# Editing a minibinder against a bacterial heme NO-binding domain

The target, a bacterial heme NO-binding domain-containing protein: MKGLIFNLLEEFLTARCGEKEYELILADCQLITAEPSLMVGPGSYPDQDFTAIVASAANRLSLSPGELLREVGRALIPLLASRYPQFFSPSKHPREFFSTLNFIHHLEVKKLYKDAELPRFHCENKTDGSLLVSYLSSRGLCHLFSGLIDGVADHYQTPLSQRQLACLGDGQPECLFEISFDDSA

The starting design, a 70-residue minibinder: PPPPDMSTEEFLERLRETLDALREELPDLSDEAVAGLFALYFFFVYLPSPDALSEEQVDAALDFFGRRRR

Structure prediction before any mutation:
Amino acid sequence: MKGLIFNLLEEFLTARCGEKEYELILADCQLITAEPSLMVGPGSYPDQDFTAIVASAANRLSLSPGELLREVGRALIPLLASRYPQFFSPSKHPREFFSTLNFIHHLEVKKLYKDAELPRFHCENKTDGSLLVSYLSSRGLCHLFSGLIDGVADHYQTPLSQRQLACLGDGQPECLFEISFDDSA
Amino acid sequence: PPPPDMSTEEFLERLRETLDALREELPDLSDEAVAGLFALYFFFVYLPSPDALSEEQVDAALDFFGRRRR
């Protein structure tokens, strides 16, 4: 897992519970990485270290790991919007935002990958007005992505509800979300 | 996603080609807005995915978007 995501997790936990509590969270972990405070954004670090930090933090905050990851994902959006407002300014609504990501993803797959197979991301509008979003990831990262969806809704001040659907017949780790918007277009 | 064994030069060429294609498909947006949207795509698709990019590819992408954590 990339050091950037560890750095964001540290920033979230420090803001959520303070620097001293973050140090206690790390002290409860059996990390493979000797000096986690020295993790660099481009670096690669064991997934087991990420899972350990999340589990320790969740336990200390009386949350499940999934609930914590969803909070992390939700908090990442305002951090990104504060640092990089240009990421969000082209869109005015979460539907437009995710449709733009879907367009970029399929353009990348079509133009850049000769042997592209299954998309890691897909988004489509259903006839009932809901948005169907799929993301190929482990179950732990599904909760992080669910949080990112919540944060996008917060950014555009557009309430939404989401329901994680079972993926039928696939057998692969896939996150499938049905998103309903409360506003009328 | 690109394979981890793709050369850095080939990876950067693919990033540039995607950015150019996005500018053609989104002519009403400024070059900065299009570049911002493309960088955001990396945050949503590549960073949460395990081992999707090599360390060299991540570093090259951060330089390409003009963003460094240090």

The site on the target combines hydrophobic helix residues, including Phe87, Phe97, Leu101 and Leu148, with polar His105 and Glu108, the strand residues Phe121 and Tyr135, and several loops. All structures and changes in binding here are computed by a model that scores predicted interfaces, not measured.

Edits are always to the binder. The starting design, which the model cannot place reliably, is the first running best.

## Glu32Lys + Ala33Ile + Arg67Glu

Problem: What follows from reversing charges in helix 2 and the tail while enlarging a helix 2 alanine?

Solution: The candidate ranks about the same, and the running best stands. Neither design has a dependable pose, so there are no contacts to compare.

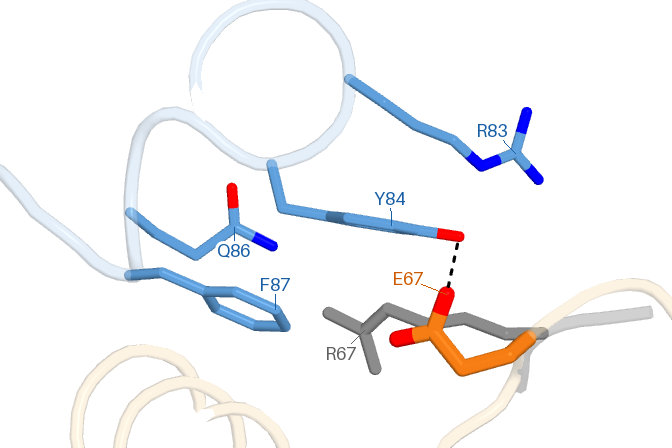
Arg67Glu is shown with target Arg83, Tyr84, Gln86 and Phe87, with the old side chain gray, the new one orange and target residues blue, as in all close-ups. These views use one predicted model apiece and draw its polar contacts as dashes; some don't hold up in repeat predictions, and the text doesn't count them.

## Tyr41Phe + Val58Arg

Problem: How does the design fare when helix 2 loses a hydroxyl and helix 3 gains a positive charge?

Solution: It ranks better, and both edits are kept. A pose emerges, with Phe41 against target Phe97, Thr100, Leu101 and Ile104, while Arg58 only grazes target Lys2. A plain ring plausibly suits that mostly hydrophobic patch, but neither edit is tested alone.

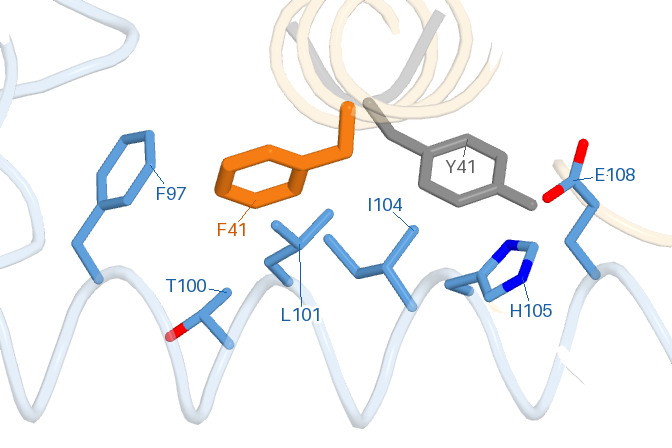
Tyr41Phe is shown with target Phe97, Thr100, Leu101, Ile104, His105 and Glu108.

## Pro1Met + Leu40Ala

Problem: What happens with a methionine at the N-terminus and a smaller side chain in helix 2?

Solution: By the model, this candidate is more likely to bind, and it becomes the running best. Pro1 hardly reaches the target, whereas Met1 rests on target Glu117 and makes a backbone hydrogen bond to it. Leu40 contacts target Phe87, Phe88 and Phe97; Ala40 keeps only Phe87. Less bulk may let the helix settle among these rings, though Met1 could also explain the gain.

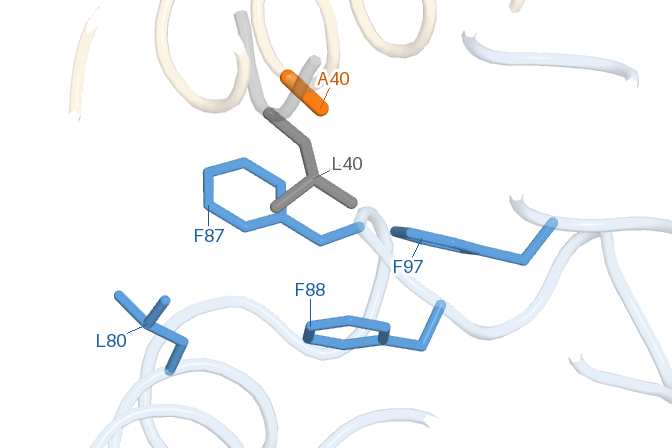
Leu40Ala is shown with target Leu80, Phe87, Phe88 and Phe97.

## Met6His + Leu22Gln + Phe44Tyr

Problem: What if the N-terminal loop, helix 1 and helix 2 each become more polar?

Solution: The candidate ranks far worse and is discarded. The model can no longer place it reliably. Beforehand, Met6 just brushes target Leu112, Leu22 lies on target Phe103, Ile104 and Leu107, and Phe44 meets target Phe97, Leu101 and Leu148. Burying an amide or hydroxyl in those greasy patches is probably costly, though no single edit can be blamed.

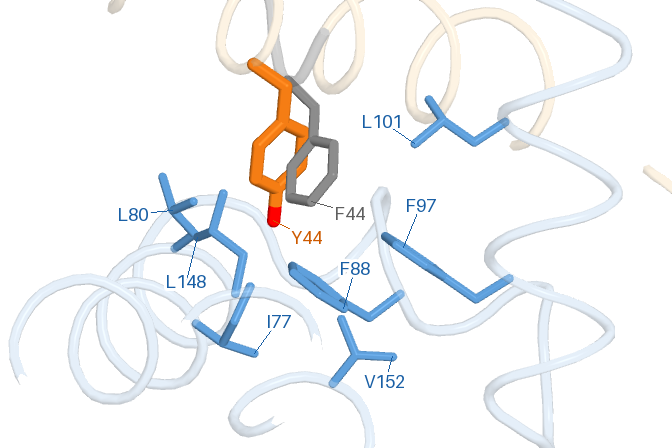
Phe44Tyr is shown with target Ile77, Phe97, Leu101, Leu148 and Val152.

## Pro50Tyr

Problem: How does an aromatic ring compare with proline in the loop after helix 2?

Solution: It ranks far worse, so Pro50 stays. The proline sits only loosely against target Lys2, Ser138 and Leu141, yet with tyrosine no trustworthy pose remains. Such light contacts hardly explain the loss. Proline may hold the loop in shape, or tyrosine may be too large.

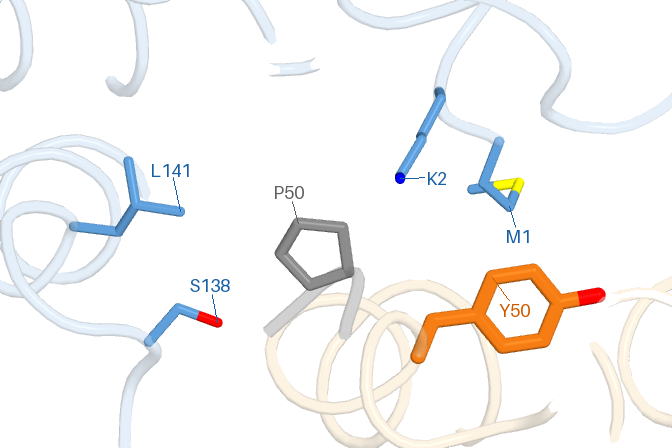
Pro50Tyr, laid onto the earlier design's pose, is shown with target Met1, Lys2, Ser138 and Leu141.

## Pro2Arg + Phe38Tyr + Phe41Tyr

Problem: What comes of an arginine near the N-terminus and two added hydroxyls in helix 2?

Solution: The ranking is better, and all three edits carry forward. Arg2 forms a salt bridge with target Glu117, which Pro2 only skims. Phe38 rests on target Glu108; Tyr38 hydrogen-bonds to it and packs against target Ile104. Tyr41 leaves target Phe97 and Thr100, keeps Leu101 and Ile104, reaches Glu108 and hydrogen-bonds to His105.

Position 41 has now changed in both directions within improved candidates. Either ring seems acceptable, with tyrosine perhaps useful when its hydroxyl finds a partner.

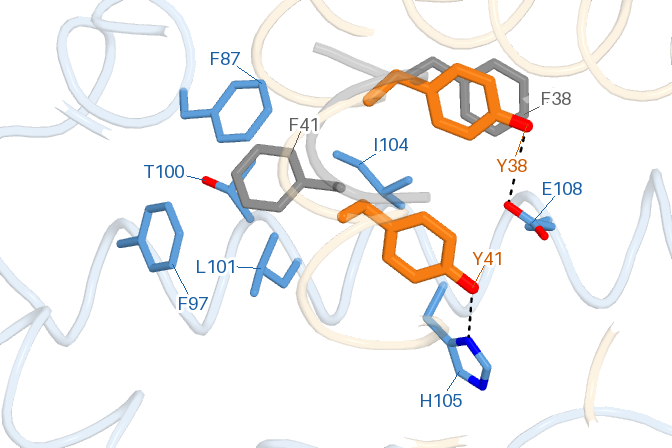
Phe41Tyr + Phe38Tyr is shown with target Phe97, Leu101, Ile104, His105 and Glu108.

## Leu37Asn + Ala39Leu

Problem: In helix 2, what is the effect of making a leucine polar and an alanine bulkier?

Solution: The model finds binding far less likely, and neither edit is kept. Position 37 still meets target Pro90 and Thr100, and position 39 still meets target Phe87. However, the pose shifts, and binder Val45 loses its backbone hydrogen bond to target Tyr135. Asparagine may cover its patch poorly, or leucine may push the helix aside.

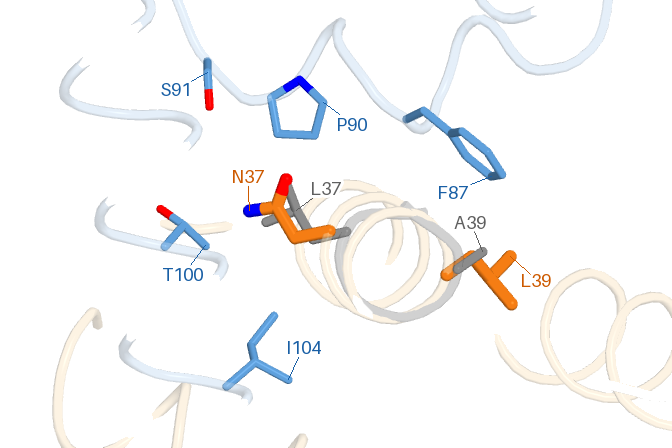
Leu37Asn + Ala39Leu is shown with target Phe87, Pro90, Ser91, Thr100 and Ile104.

## Ala40Leu + Val45Phe

Problem: What happens when two hydrophobic side chains in helix 2 grow?

Solution: This candidate ranks far worse, leaving the running best unchanged. Leu40 adds target Phe88 to alanine's partners, Phe87 and Phe97. Phe45 keeps target Phe121 and gains His105, but loses valine's contact with Pro119 and backbone hydrogen bond to Tyr135. Binder Phe44 also loses target Ile77, suggesting that extra bulk disturbs the helix's fit.

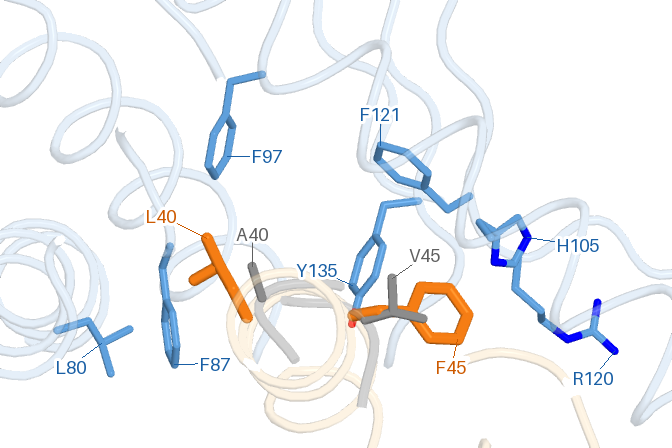
Val45Phe + Ala40Leu is shown with target Phe87, Phe97, His105, Phe121 and Tyr135.

## Arg14Ser + Phe43Tyr

Problem: How does a short polar residue in helix 1 fare alongside an extra hydroxyl in helix 2?

Solution: The ranking is essentially level, and the edits are not adopted. Arg14 packs against target Leu112 and hydrogen-bonds to its backbone; Ser14 instead contacts target Lys111, with a backbone hydrogen bond. Tyr43 retains phenylalanine's partners, target Leu80 and Phe87. Both positions seem tolerant, unless opposing effects cancel.

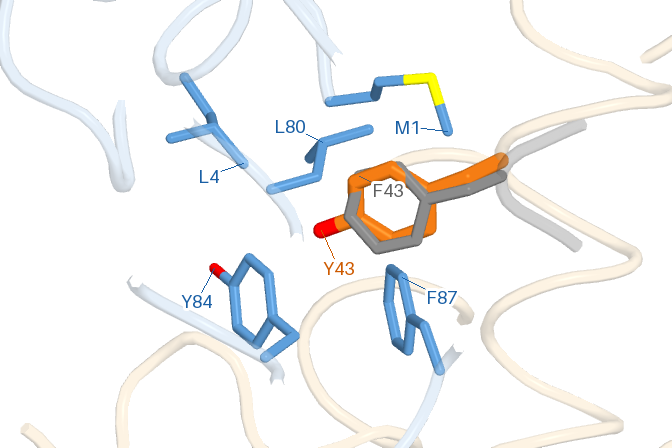
Phe43Tyr is shown with target Met1, Leu4, Leu80, Tyr84 and Phe87.

## Pro3Val + Pro48Leu

Problem: What follows from replacing prolines in the N-terminal loop and at the end of helix 2?

Solution: The result ranks better and becomes the running best. Neither residue at position 3 holds a lasting contact. Pro48 lies on target Tyr135 and makes a backbone hydrogen bond to Ser137, whereas Leu48 makes one to Tyr135. Binder Val45 and Ser49 lose theirs to that tyrosine, so the contacts give no clear explanation. Leucine's backbone NH, which proline lacks, may help finish the helix.

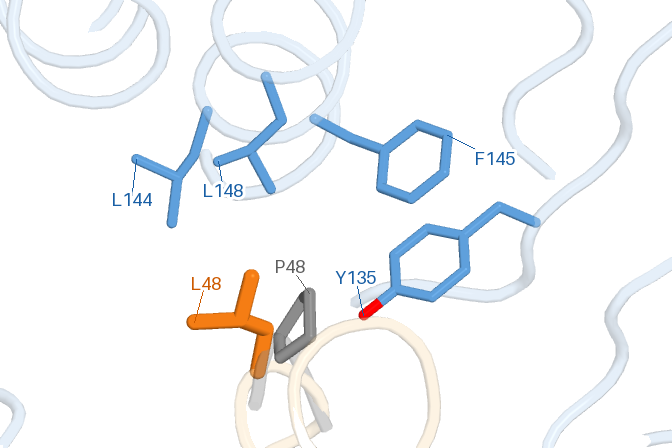
Pro48Leu is shown with target Tyr135, Leu144, Phe145 and Leu148.

## Leu26Asp + Phe44Val + Glu55Asp

Problem: What if the loop after helix 1 gains a charge while side chains in helices 2 and 3 shrink?

Solution: Predicted binding is far less likely, so the candidate is dropped. Asp26 loses leucine's contact with target Phe103. Phe44 reaches target Ile77, Phe97, Leu101 and Leu148, but Val44 reaches only Leu101. Position 55 grazes target Ser44 either way. Lost hydrophobic packing at 44, 26 or both is the likely cause.

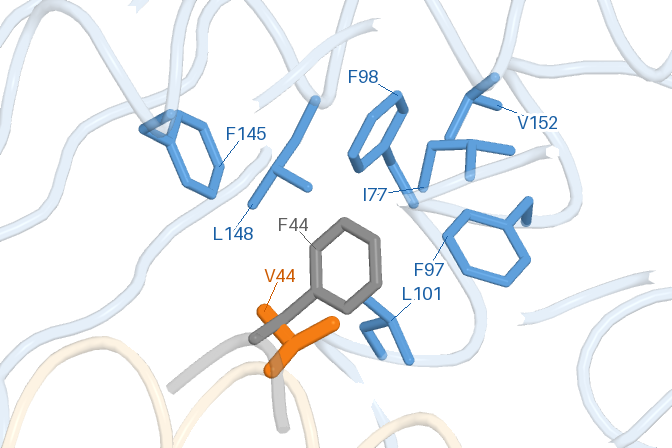
Phe44Val is shown with target Ile77, Phe97, Leu101, Leu148 and Val152.

## Thr18Lys + Leu48Met

Problem: How do longer, more flexible side chains in helices 1 and 2 fare?

Solution: Together they rank far worse, and Thr18 and Leu48 remain. Lys18 replaces threonine's hydrogen bond to target Glu108 with a salt bridge, but also touches the like-charged target Lys111. Met48 keeps the backbone bond to target Tyr135 and adds packing against Leu144 and Leu148. Binder Leu22 loses target Leu107. These mostly favorable-looking changes do not readily explain so large a drop.

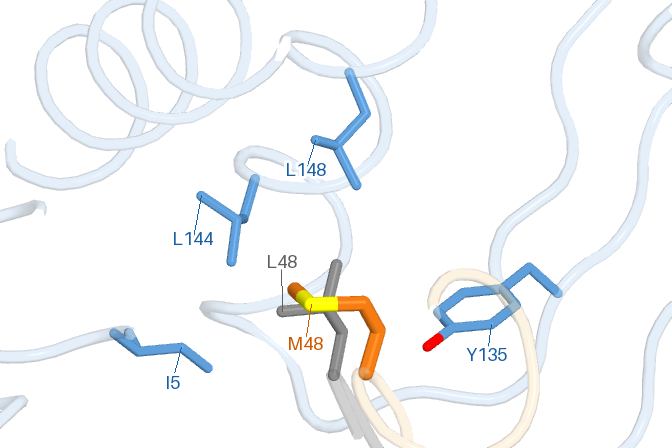
Leu48Met is shown with target Ile5, Tyr135, Leu144 and Leu148.

## Met6Leu

Problem: What does swapping one hydrophobic residue for another do in the N-terminal loop?

Solution: Leucine ranks better and is kept, with the credit belonging to this lone edit. Met6 lies against target Leu112, while Leu6 lies against Tyr113. Binder Arg14 also moves onto target Tyr113, and binder Thr18 gains target Leu112. The branched side chain may help this end of the binder settle against the target loop.

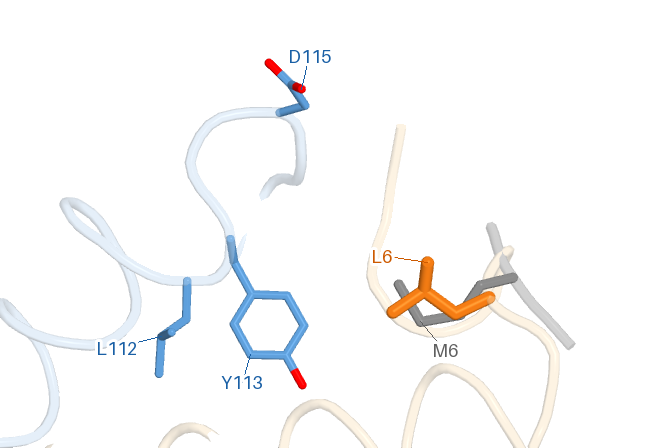
Met6Leu is shown with target Leu112, Tyr113 and Asp115.

## Ser49Asp + Arg58His

Problem: What comes of an acid just after helix 2 and a histidine in helix 3?

Solution: The model considers this candidate more likely to bind, and both edits carry forward. Asp49 gives up serine's hydrogen bonds to target Tyr135, only brushing it and Pro119. Where Arg58 grazes target Lys2, His58 packs against target Leu4 and Pro42. A compact, mostly neutral ring may suit that spot better than a positive charge beside lysine, although the edits are not separated.

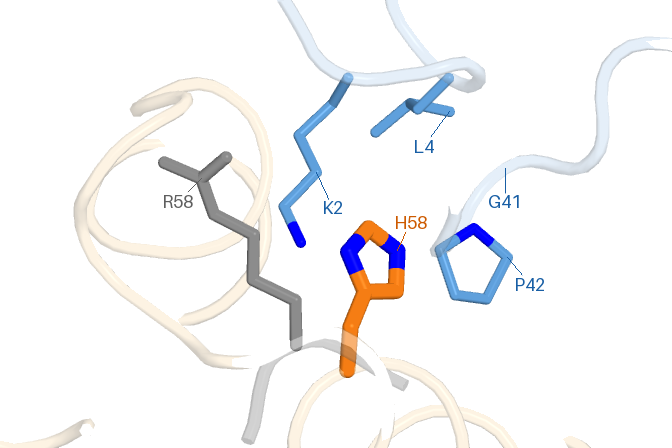
Arg58His is shown with target Lys2, Leu4, Gly41 and Pro42.

## Leu15Val + Ala40Val

Problem: What happens when valine replaces a larger residue in helix 1 and a smaller one in helix 2?

Solution: The candidate ranks worse, and the running best holds. Position 15 scarcely reaches target Tyr113 in either form. Val40 adds target Tyr84 and Phe88 to alanine's Phe87 and Phe97, but binder Phe43 loses target Phe87 and binder Phe44 loses target Val152. Crowding would fit the leucine results at 40, though valine's low helix propensity could matter at either position.

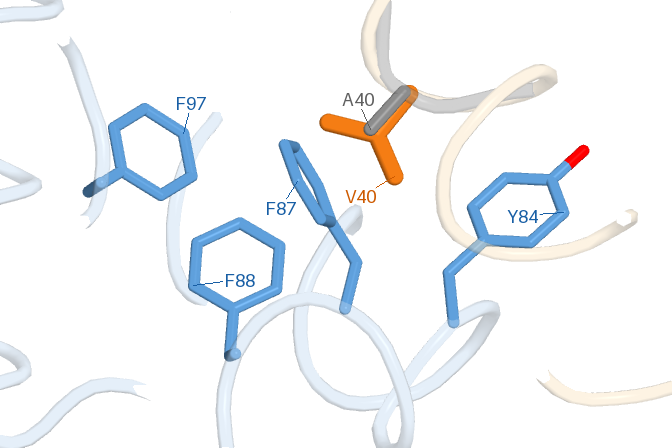
Ala40Val is shown with target Tyr84, Phe87, Phe88 and Phe97.

## The overall best design

The overall best is the Ser49Asp + Arg58His candidate, which ranks far better than the start and has a confidently predicted interface. It carries Pro1Met + Pro2Arg + Pro3Val + Met6Leu + Phe38Tyr + Leu40Ala + Pro48Leu + Ser49Asp + Val58His.

Its sequence: MRVPDLSTEEFLERLRETLDALREELPDLSDEAVAGLYAAYFFFVYLLDPDALSEEQHDAALDFFGRRRR

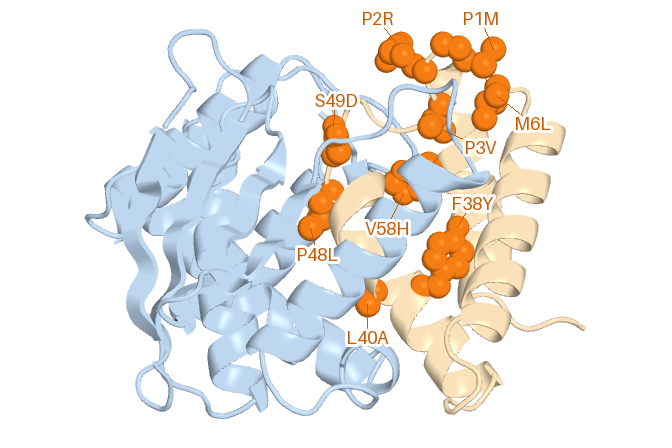
The whole final complex is shown with the target pale blue, the binder pale orange and side chains that differ from the start as orange spheres.

## What this target wants from a binder

The predictions favor an interface centered on binder helix 2. Phe44 sits among target Ile77, Phe97, Leu101, Leu148 and Val152, while Phe43 covers target Leu76, Leu80 and Phe87. Tyr41 hydrogen-bonds to target His105 and Glu108, and Tyr46 also bonds to Glu108. Around these rings, the model prefers small alanines at 39 and 40, valine at 45 and leucine at 37 and 48.

Farther out, binder Leu22 and Leu26 cover target Phe103, and leucine is favored over methionine at 6. Pro50 keeps the loop after helix 2 compact, and His58 rests on target Leu4 and Pro42. Salt bridges join binder Glu25 to target Lys111 and binder Asp51 to target Arg139.

The predictions argue against tyrosine at 50 and, less certainly because those edits come in groups, against polar residues at 22, 26 or 37, a smaller or more polar residue at 44, lysine at 18, and added bulk at 39, 40 or 45. They favor side chains that fit their space, even over larger ones that touch more of the target.